# Replacements in a minibinder against a fibronectin type III domain protein

The target is a fibronectin type III domain protein from Gammaproteobacteria.

Target sequence: MRIVSSFKAAILSLALPALLTACGGGAESPPSATSLPNAAALTWDAVPATNLSGYRVYYGTTPGTYQQAPGQGLSVGNITTYTLMGLSNGTRYYFAVTAFDTAGNESGYSNEVFKDIP

Starting binder: QELSQKIRPRPSPEILFYEPFKIGDEYFMFLLQIIEDENGNKYLMSYIQKIPKEPYEYYKEELERRLLQQ

Modelled complex:
Amino acid sequence: MRIVSSFKAAILSLALPALLTACGGGAESPPSATSLPNAAALTWDAVPATNLSGYRVYYGTTPGTYQQAPGQGLSVGNITTYTLMGLSNGTRYYFAVTAFDTAGNESGYSNEVFKDIP
Amino acid sequence: QELSQKIRPRPSPEILFYEPFKIGDEYFMFLLQIIEDENGNKYLMSYIQKIPKEPYEYYKEELERRLLQQ
């Protein structure tokens, strides 16, 4: 595994958890992935655009229909990962991402993906 | 010109550590996670997201609950 040093600021190095391996003797199976409860993490590759300002995330509980009006998506900055939080248990969420440029133009929606929130 | 066709989101389920915090009246989440690129290479990544107050309170209580249940 290669480590990408996205943050080297001393302020951001506060997270040294004391017990990374303190699982105890329990027989509980590890989850298939460690996840933040009630959250959906998304990742995408950077698009090659010279005037890119960033991305917006749209989400909802019905396929193809998002809770944010066009142009009102969650602006996440010029980054390629984002974690939505505060999502409801037992609910499937559908997501699409758009790109937004410095002139205020917004692309169409990406392909739709989904995640089930336990 | 078809930027939307180049954006291909995928779920990234491996959050290894999270910690909510606040500065004044603004709320944040520190996240440590593993990101996998399209070629299958894995990267350990940390970042901070600004979050609303309600998720901040929820996750702070959730972490306290986990600590009390050890």

All structures and changes in binding described here are computed, not measured.

## Met29Gln

Met29Gln reduces predicted binding relative to the starting design, which remains the template, the best design so far. In the binder's third strand, Met29 rests against target Met85. The glutamine candidate cannot be placed reliably, perhaps because an amide suits this nonpolar contact poorly.

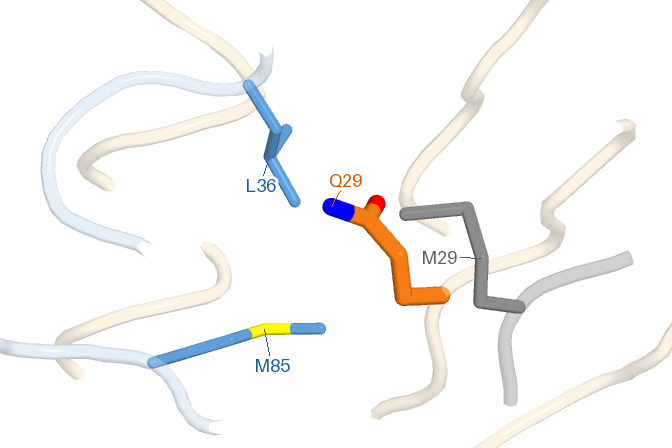
Met29Gln near target Leu36 and Met85, with the old side chain gray, the new one orange and target residues blue. Only one of the repeated predictions is pictured each time, with dashes for its possible hydrogen bonds; a bond that most other predictions lack is treated as absent in the text.

## Ile7Tyr/Pro11Gly

This pair is predicted to be strongly deleterious. The binder's loop residue Ile7 lies against target Trp44, Val97, Thr98 and Ser110, while its first-strand Pro11 only grazes the surface. No dependable binding mode emerges. Tyrosine may be too bulky, or glycine may loosen the strand.

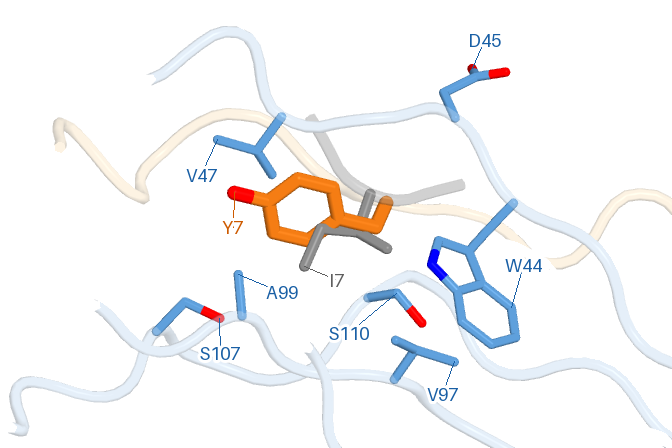
Ile7Tyr among target Trp44, Val97 and Ser110.

## Pro13Tyr/Gln49Glu

Predicted binding is greatly reduced by Pro13Tyr/Gln49Glu. Binder Pro13, in a loop, makes little contact, but fourth-strand Gln49 meets target Tyr82 and hydrogen-bonds to the Thr83 backbone. Glutamate's side chain cannot donate a hydrogen bond, which could matter, though the candidate's placement is uncertain and the tyrosine may also contribute.

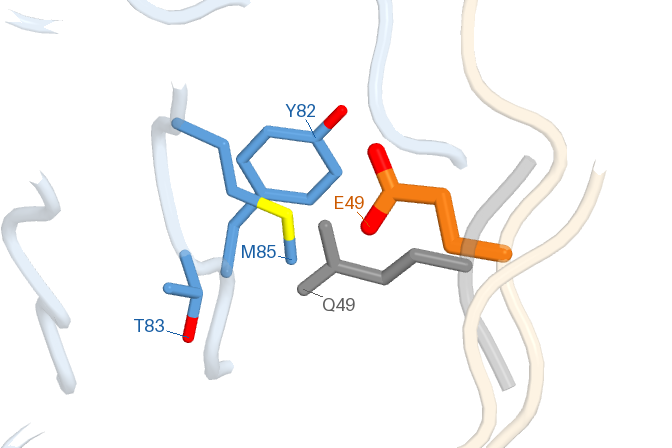
Gln49Glu superposed on the template's pose, beside target Tyr82, Thr83 and Met85.

## Glu14Gln/Ile48Tyr

Together these replacements are predicted to be very harmful. The binder's loop residue Glu14 only brushes target Ala33 and Thr34, whereas its fourth-strand Ile48 sits against target Leu12. A bulky ring may fit badly there, but without a trustworthy model the cause stays open.

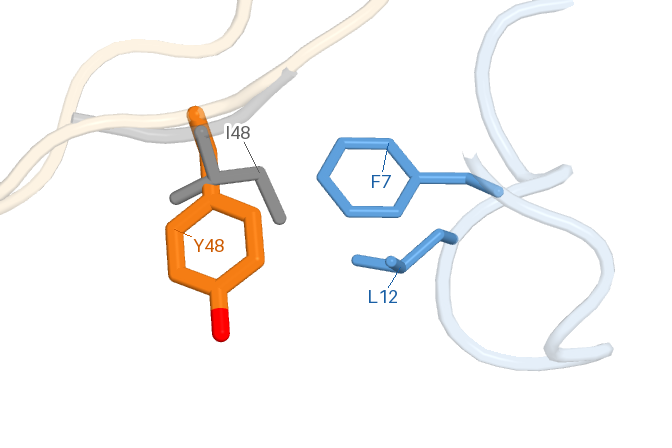
Ile48Tyr superposed on the template's pose, near target Phe7 and Leu12.

## Pro9Ala

Pro9Ala improves predicted binding and gives the new template. The first-strand proline lies against target Val97, Ser110 and Val113; alanine instead makes a backbone hydrogen bond to target Asn111. The binder shifts, bringing its Leu3 onto target Asp101 and Asn105 and its Ile7 onto target Val47, while its Ser4 and Met45 lose contacts. Proline lacks a backbone NH, so restoring one plausibly helps the strand settle along the target.

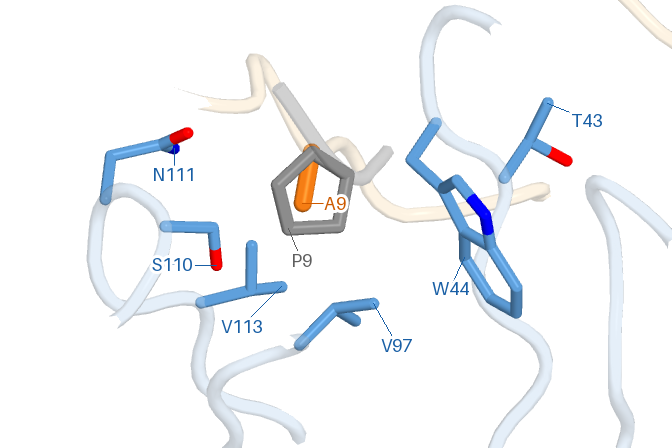
Pro9Ala beside target Val97, Ser110, Asn111 and Val113.

## Pro11Ile

Predicted binding is essentially unchanged with Pro11Ile, so proline stays. Isoleucine keeps the contact with target Val113 and adds target Phe95, Phe114 and Lys115. The contacts do not explain why this wider packing earns nothing.

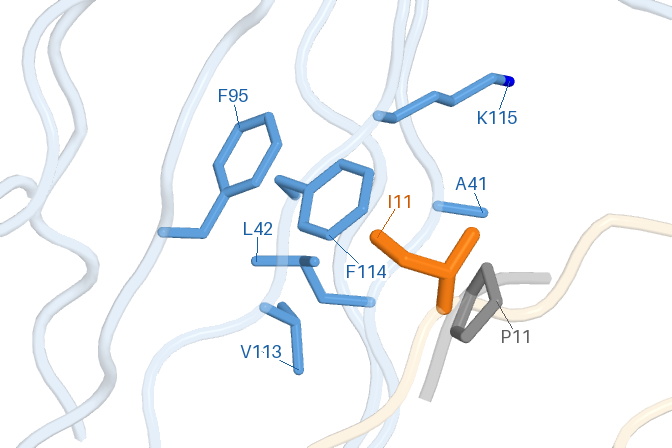
Pro11Ile with target Phe95, Val113, Phe114 and Lys115.

## Lys6Gln

Lys6Gln is predicted to be neutral and is not kept. The loop lysine skims target Tyr109 to Asn111. Glutamine hydrogen-bonds to the target's Tyr109 backbone and leans on its Ser110, while binder Ile7 gains a backbone bond to target Asn111. These bonds may merely replace bonds to water.

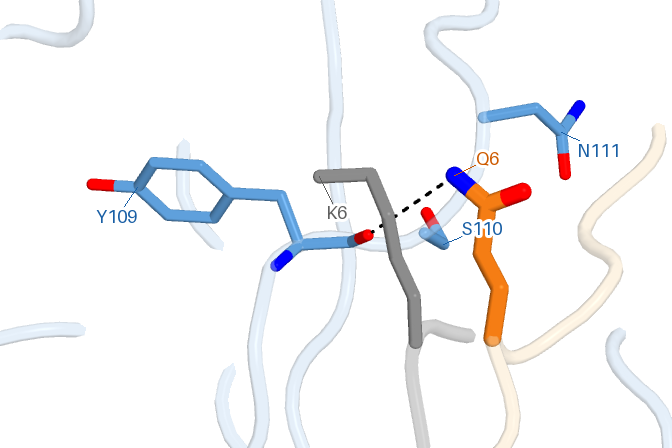
Lys6Gln alongside target Tyr109, Ser110 and Asn111.

## Arg10Glu

This charge reversal is predicted to be deleterious. Binder Arg10, in the first strand, pairs its backbone with target Thr43 and forms a salt bridge with target Asp45. With glutamate, the bridge disappears, the pairing slides to target Ala41, and binder Leu3 leaves target Asp101 and Asn105. The positive charge probably helps hold the strand in register.

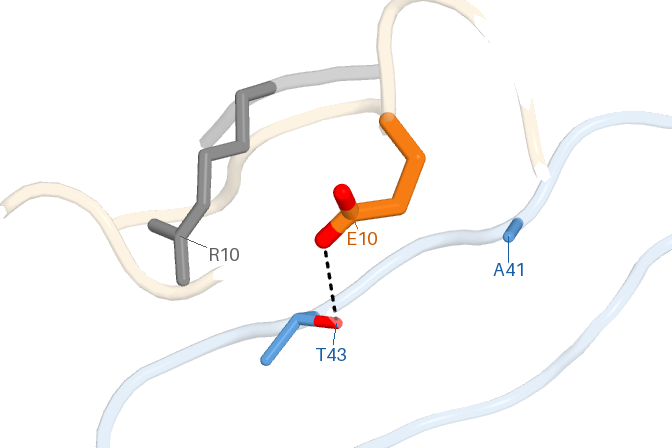
Arg10Glu near target Ala41 and Thr43, with the old binder superposed on the new pose.

## Pro13Asp/Phe21Leu

Predicted binding is improved, and both replacements enter the template. Binder Pro13 has a backbone hydrogen bond with target Thr34; aspartate instead bonds to the target's Ala41 backbone and forms a salt bridge with its Lys115. Position 21, in the binder's second strand, has no lasting target contact with either side chain. The charge pair is the likelier explanation, although neither replacement is tested alone.

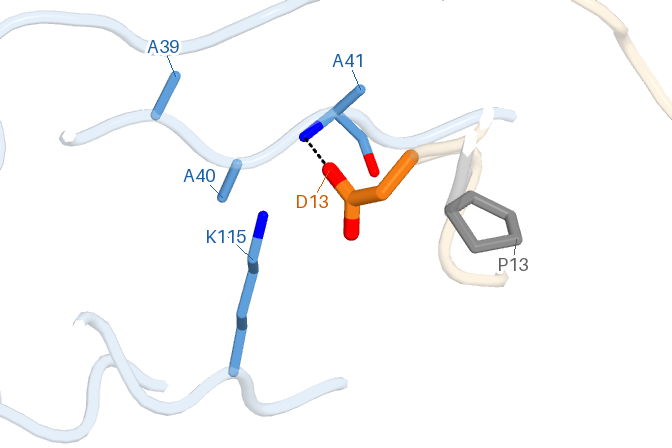
Pro13Asp near target Ala41 and Lys115, with the old binder superposed on the new pose.

## Ile15Leu

Ile15Leu is predicted to be harmful. Both side chains reach target Leu36 from a binder loop, and leucine adds contact with target Ser35 and a backbone bond to target Thr34. Amid other gains, however, binder Ser12 and Asp13 lose their packing against target Leu42 and Ala41, respectively. The different branching may unsettle this loop, but the contacts give no clear answer.

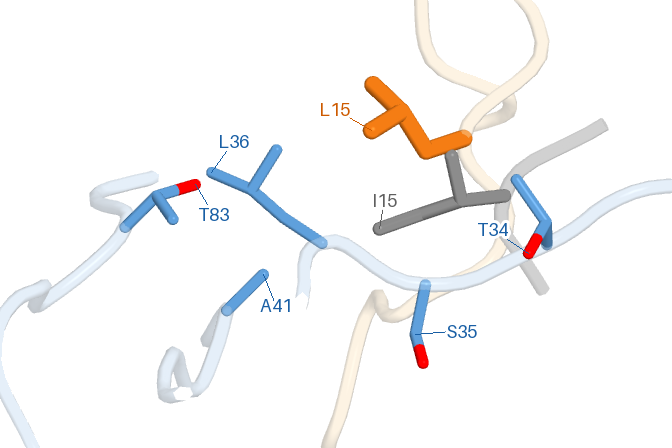
Ile15Leu beside target Thr34, Ser35 and Leu36.

## Asp13Gly/Ile35Val

This candidate has reduced predicted binding. Glycine gives up the aspartate's bond to target Ala41 and its bridge to target Lys115, while third-strand residue 35 of the binder moves from target Thr81 to Thr43. New hydrogen bonds from binder Ser12 apparently do not compensate. The result fits a useful role for Asp13 without clearing the valine.

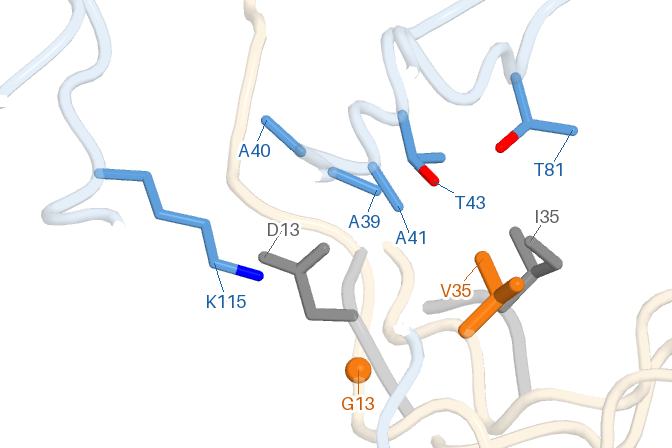
Asp13Gly/Ile35Val with target Ala41, Thr43, Thr81 and Lys115.

## Arg10Glu/Tyr59Asn

Arg10Glu/Tyr59Asn brings a large reduction in predicted binding. In the template, Arg10 pairs with target Asp45, and Tyr59, on the binder's helix, covers target Leu36, Pro37 and Met85 while bonding to the target backbone at Pro37 and Asn38. The candidate has no reliable placement. Arg10Glu alone costs less on the previous template, suggesting that losing the ring adds to the damage.

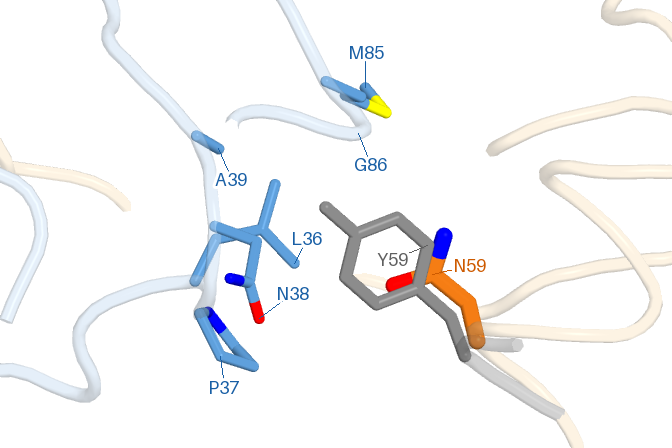
Tyr59Asn superposed on the template's pose, near target Leu36, Pro37, Asn38 and Met85.

## Pro11Tyr/Tyr59Gly

The combination is predicted to be highly deleterious. Binder residue 11 trades target Val113 for packing and a hydrogen bond with target Lys115, while Gly59 keeps none of the helix tyrosine's contacts. Glycine also tends to destabilize helices. Since position 11 tolerates isoleucine, suspicion falls mainly on position 59, though Tyr11 could carry its own cost.

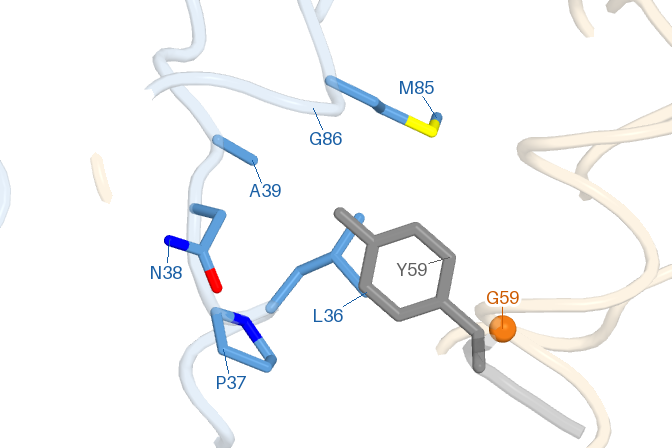
Tyr59Gly opposite target Leu36, Pro37, Asn38 and Met85.

## Ser12Ala/Tyr18Leu

Predicted binding is sharply reduced with this pair. In the binder's loop, alanine retains the serine's backbone bond to target Ala41 but loses contact with target Leu42 and Thr43. In the second strand, Tyr18 lies on target Leu36 and Pro37, which leucine fails to engage. Either loss of packing, or both, could be responsible.

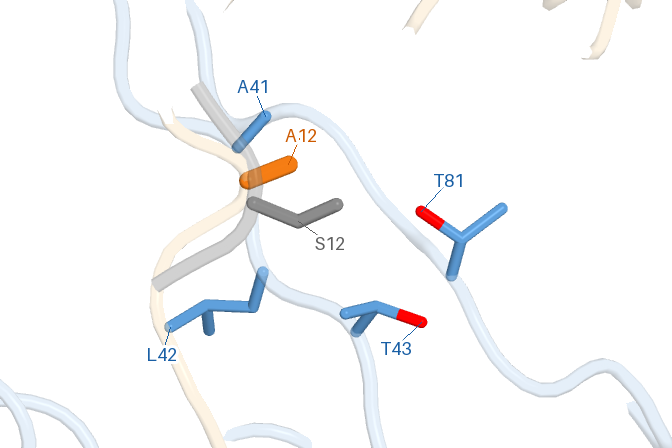
Ser12Ala beside target Ala41, Leu42 and Thr43.

## Leu31Phe/Leu67Arg

These replacements are predicted to be beneficial, and both join the template. From the binder's third strand, Leu31 scarcely reaches target Leu36, Thr83 and Met85, whereas phenylalanine packs against them all. Binder Pro55 also meets target Met85, although Tyr59 loses its bond to target Asn38. The ring probably fills a largely nonpolar gap. Helix position 67 makes no persistent target contact before or after, but an indirect contribution remains possible.

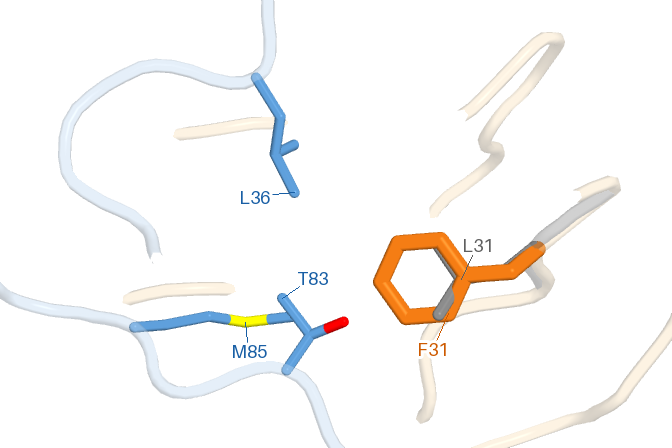
Leu31Phe with target Leu36, Thr83 and Met85, the old binder superposed on the new pose.

## Tyr47Ser/Gln49Leu

This fourth-strand pair is predicted to be severely harmful. Serine loses the tyrosine's contact with target Thr81. Leucine touches target Tyr82 and Met85 but cannot reproduce the glutamine's bond to the target's Thr83 backbone. Binder Phe31 also comes off target Leu36 and Met85, so the cost may extend beyond the replaced residues.

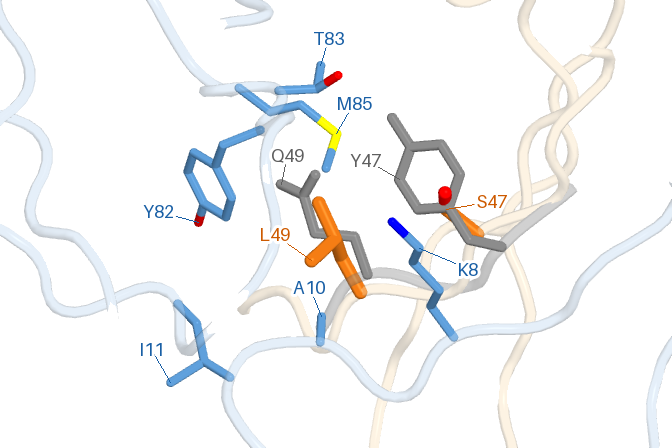
Tyr47Ser/Gln49Leu near target Tyr82, Thr83 and Met85, with the old binder superposed on the new pose.

## The final design and what the predictions favor

The best design carries Pro9Ala/Pro13Asp/Phe21Leu/Leu31Phe/Leu67Arg. Its predicted binding is greatly improved over the start, and its interface is modelled with confidence.

Final binder: QELSQKIRARPSDEILFYEPLKIGDEYFMFFLQIIEDENGNKYLMSYIQKIPKEPYEYYKEELERRRLQQ

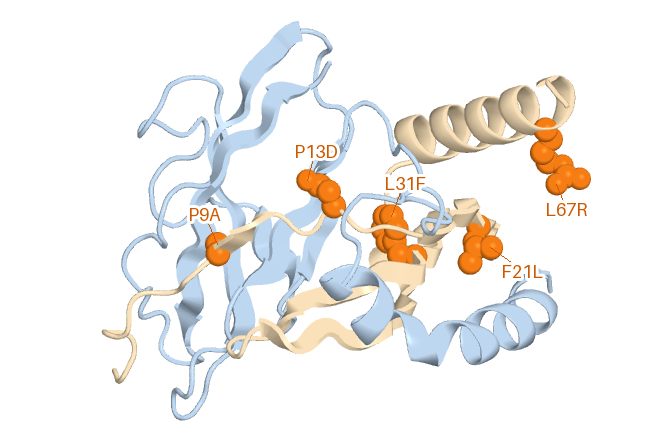
The final complex, with the target pale blue, the binder pale orange and side chains that differ from the start as orange spheres.

The predictions favor a binder strand that pairs with the target backbone from Ala41 to Asp45. On the binder, that means alanine rather than proline at position 9, Arg10 facing target Asp45, and probably Asp13 facing target Lys115. They also favor nonpolar and aromatic cover over target Leu36, Pro37 and Met85, supplied by binder Ile15, Tyr18, Met29, Phe31 and Tyr59. The binder's aliphatic Ile7, small polar Ser12, aromatic Tyr47 and hydrogen-bonding Gln49 look worth keeping, although the evidence for these, as for the other aromatics, comes from paired replacements.

The predictions argue against glutamate at binder position 10, leucine at 15, glutamine at 29, and shrinking the interface tyrosines. Extra contacts at positions 6 and 11 bring no predicted gain.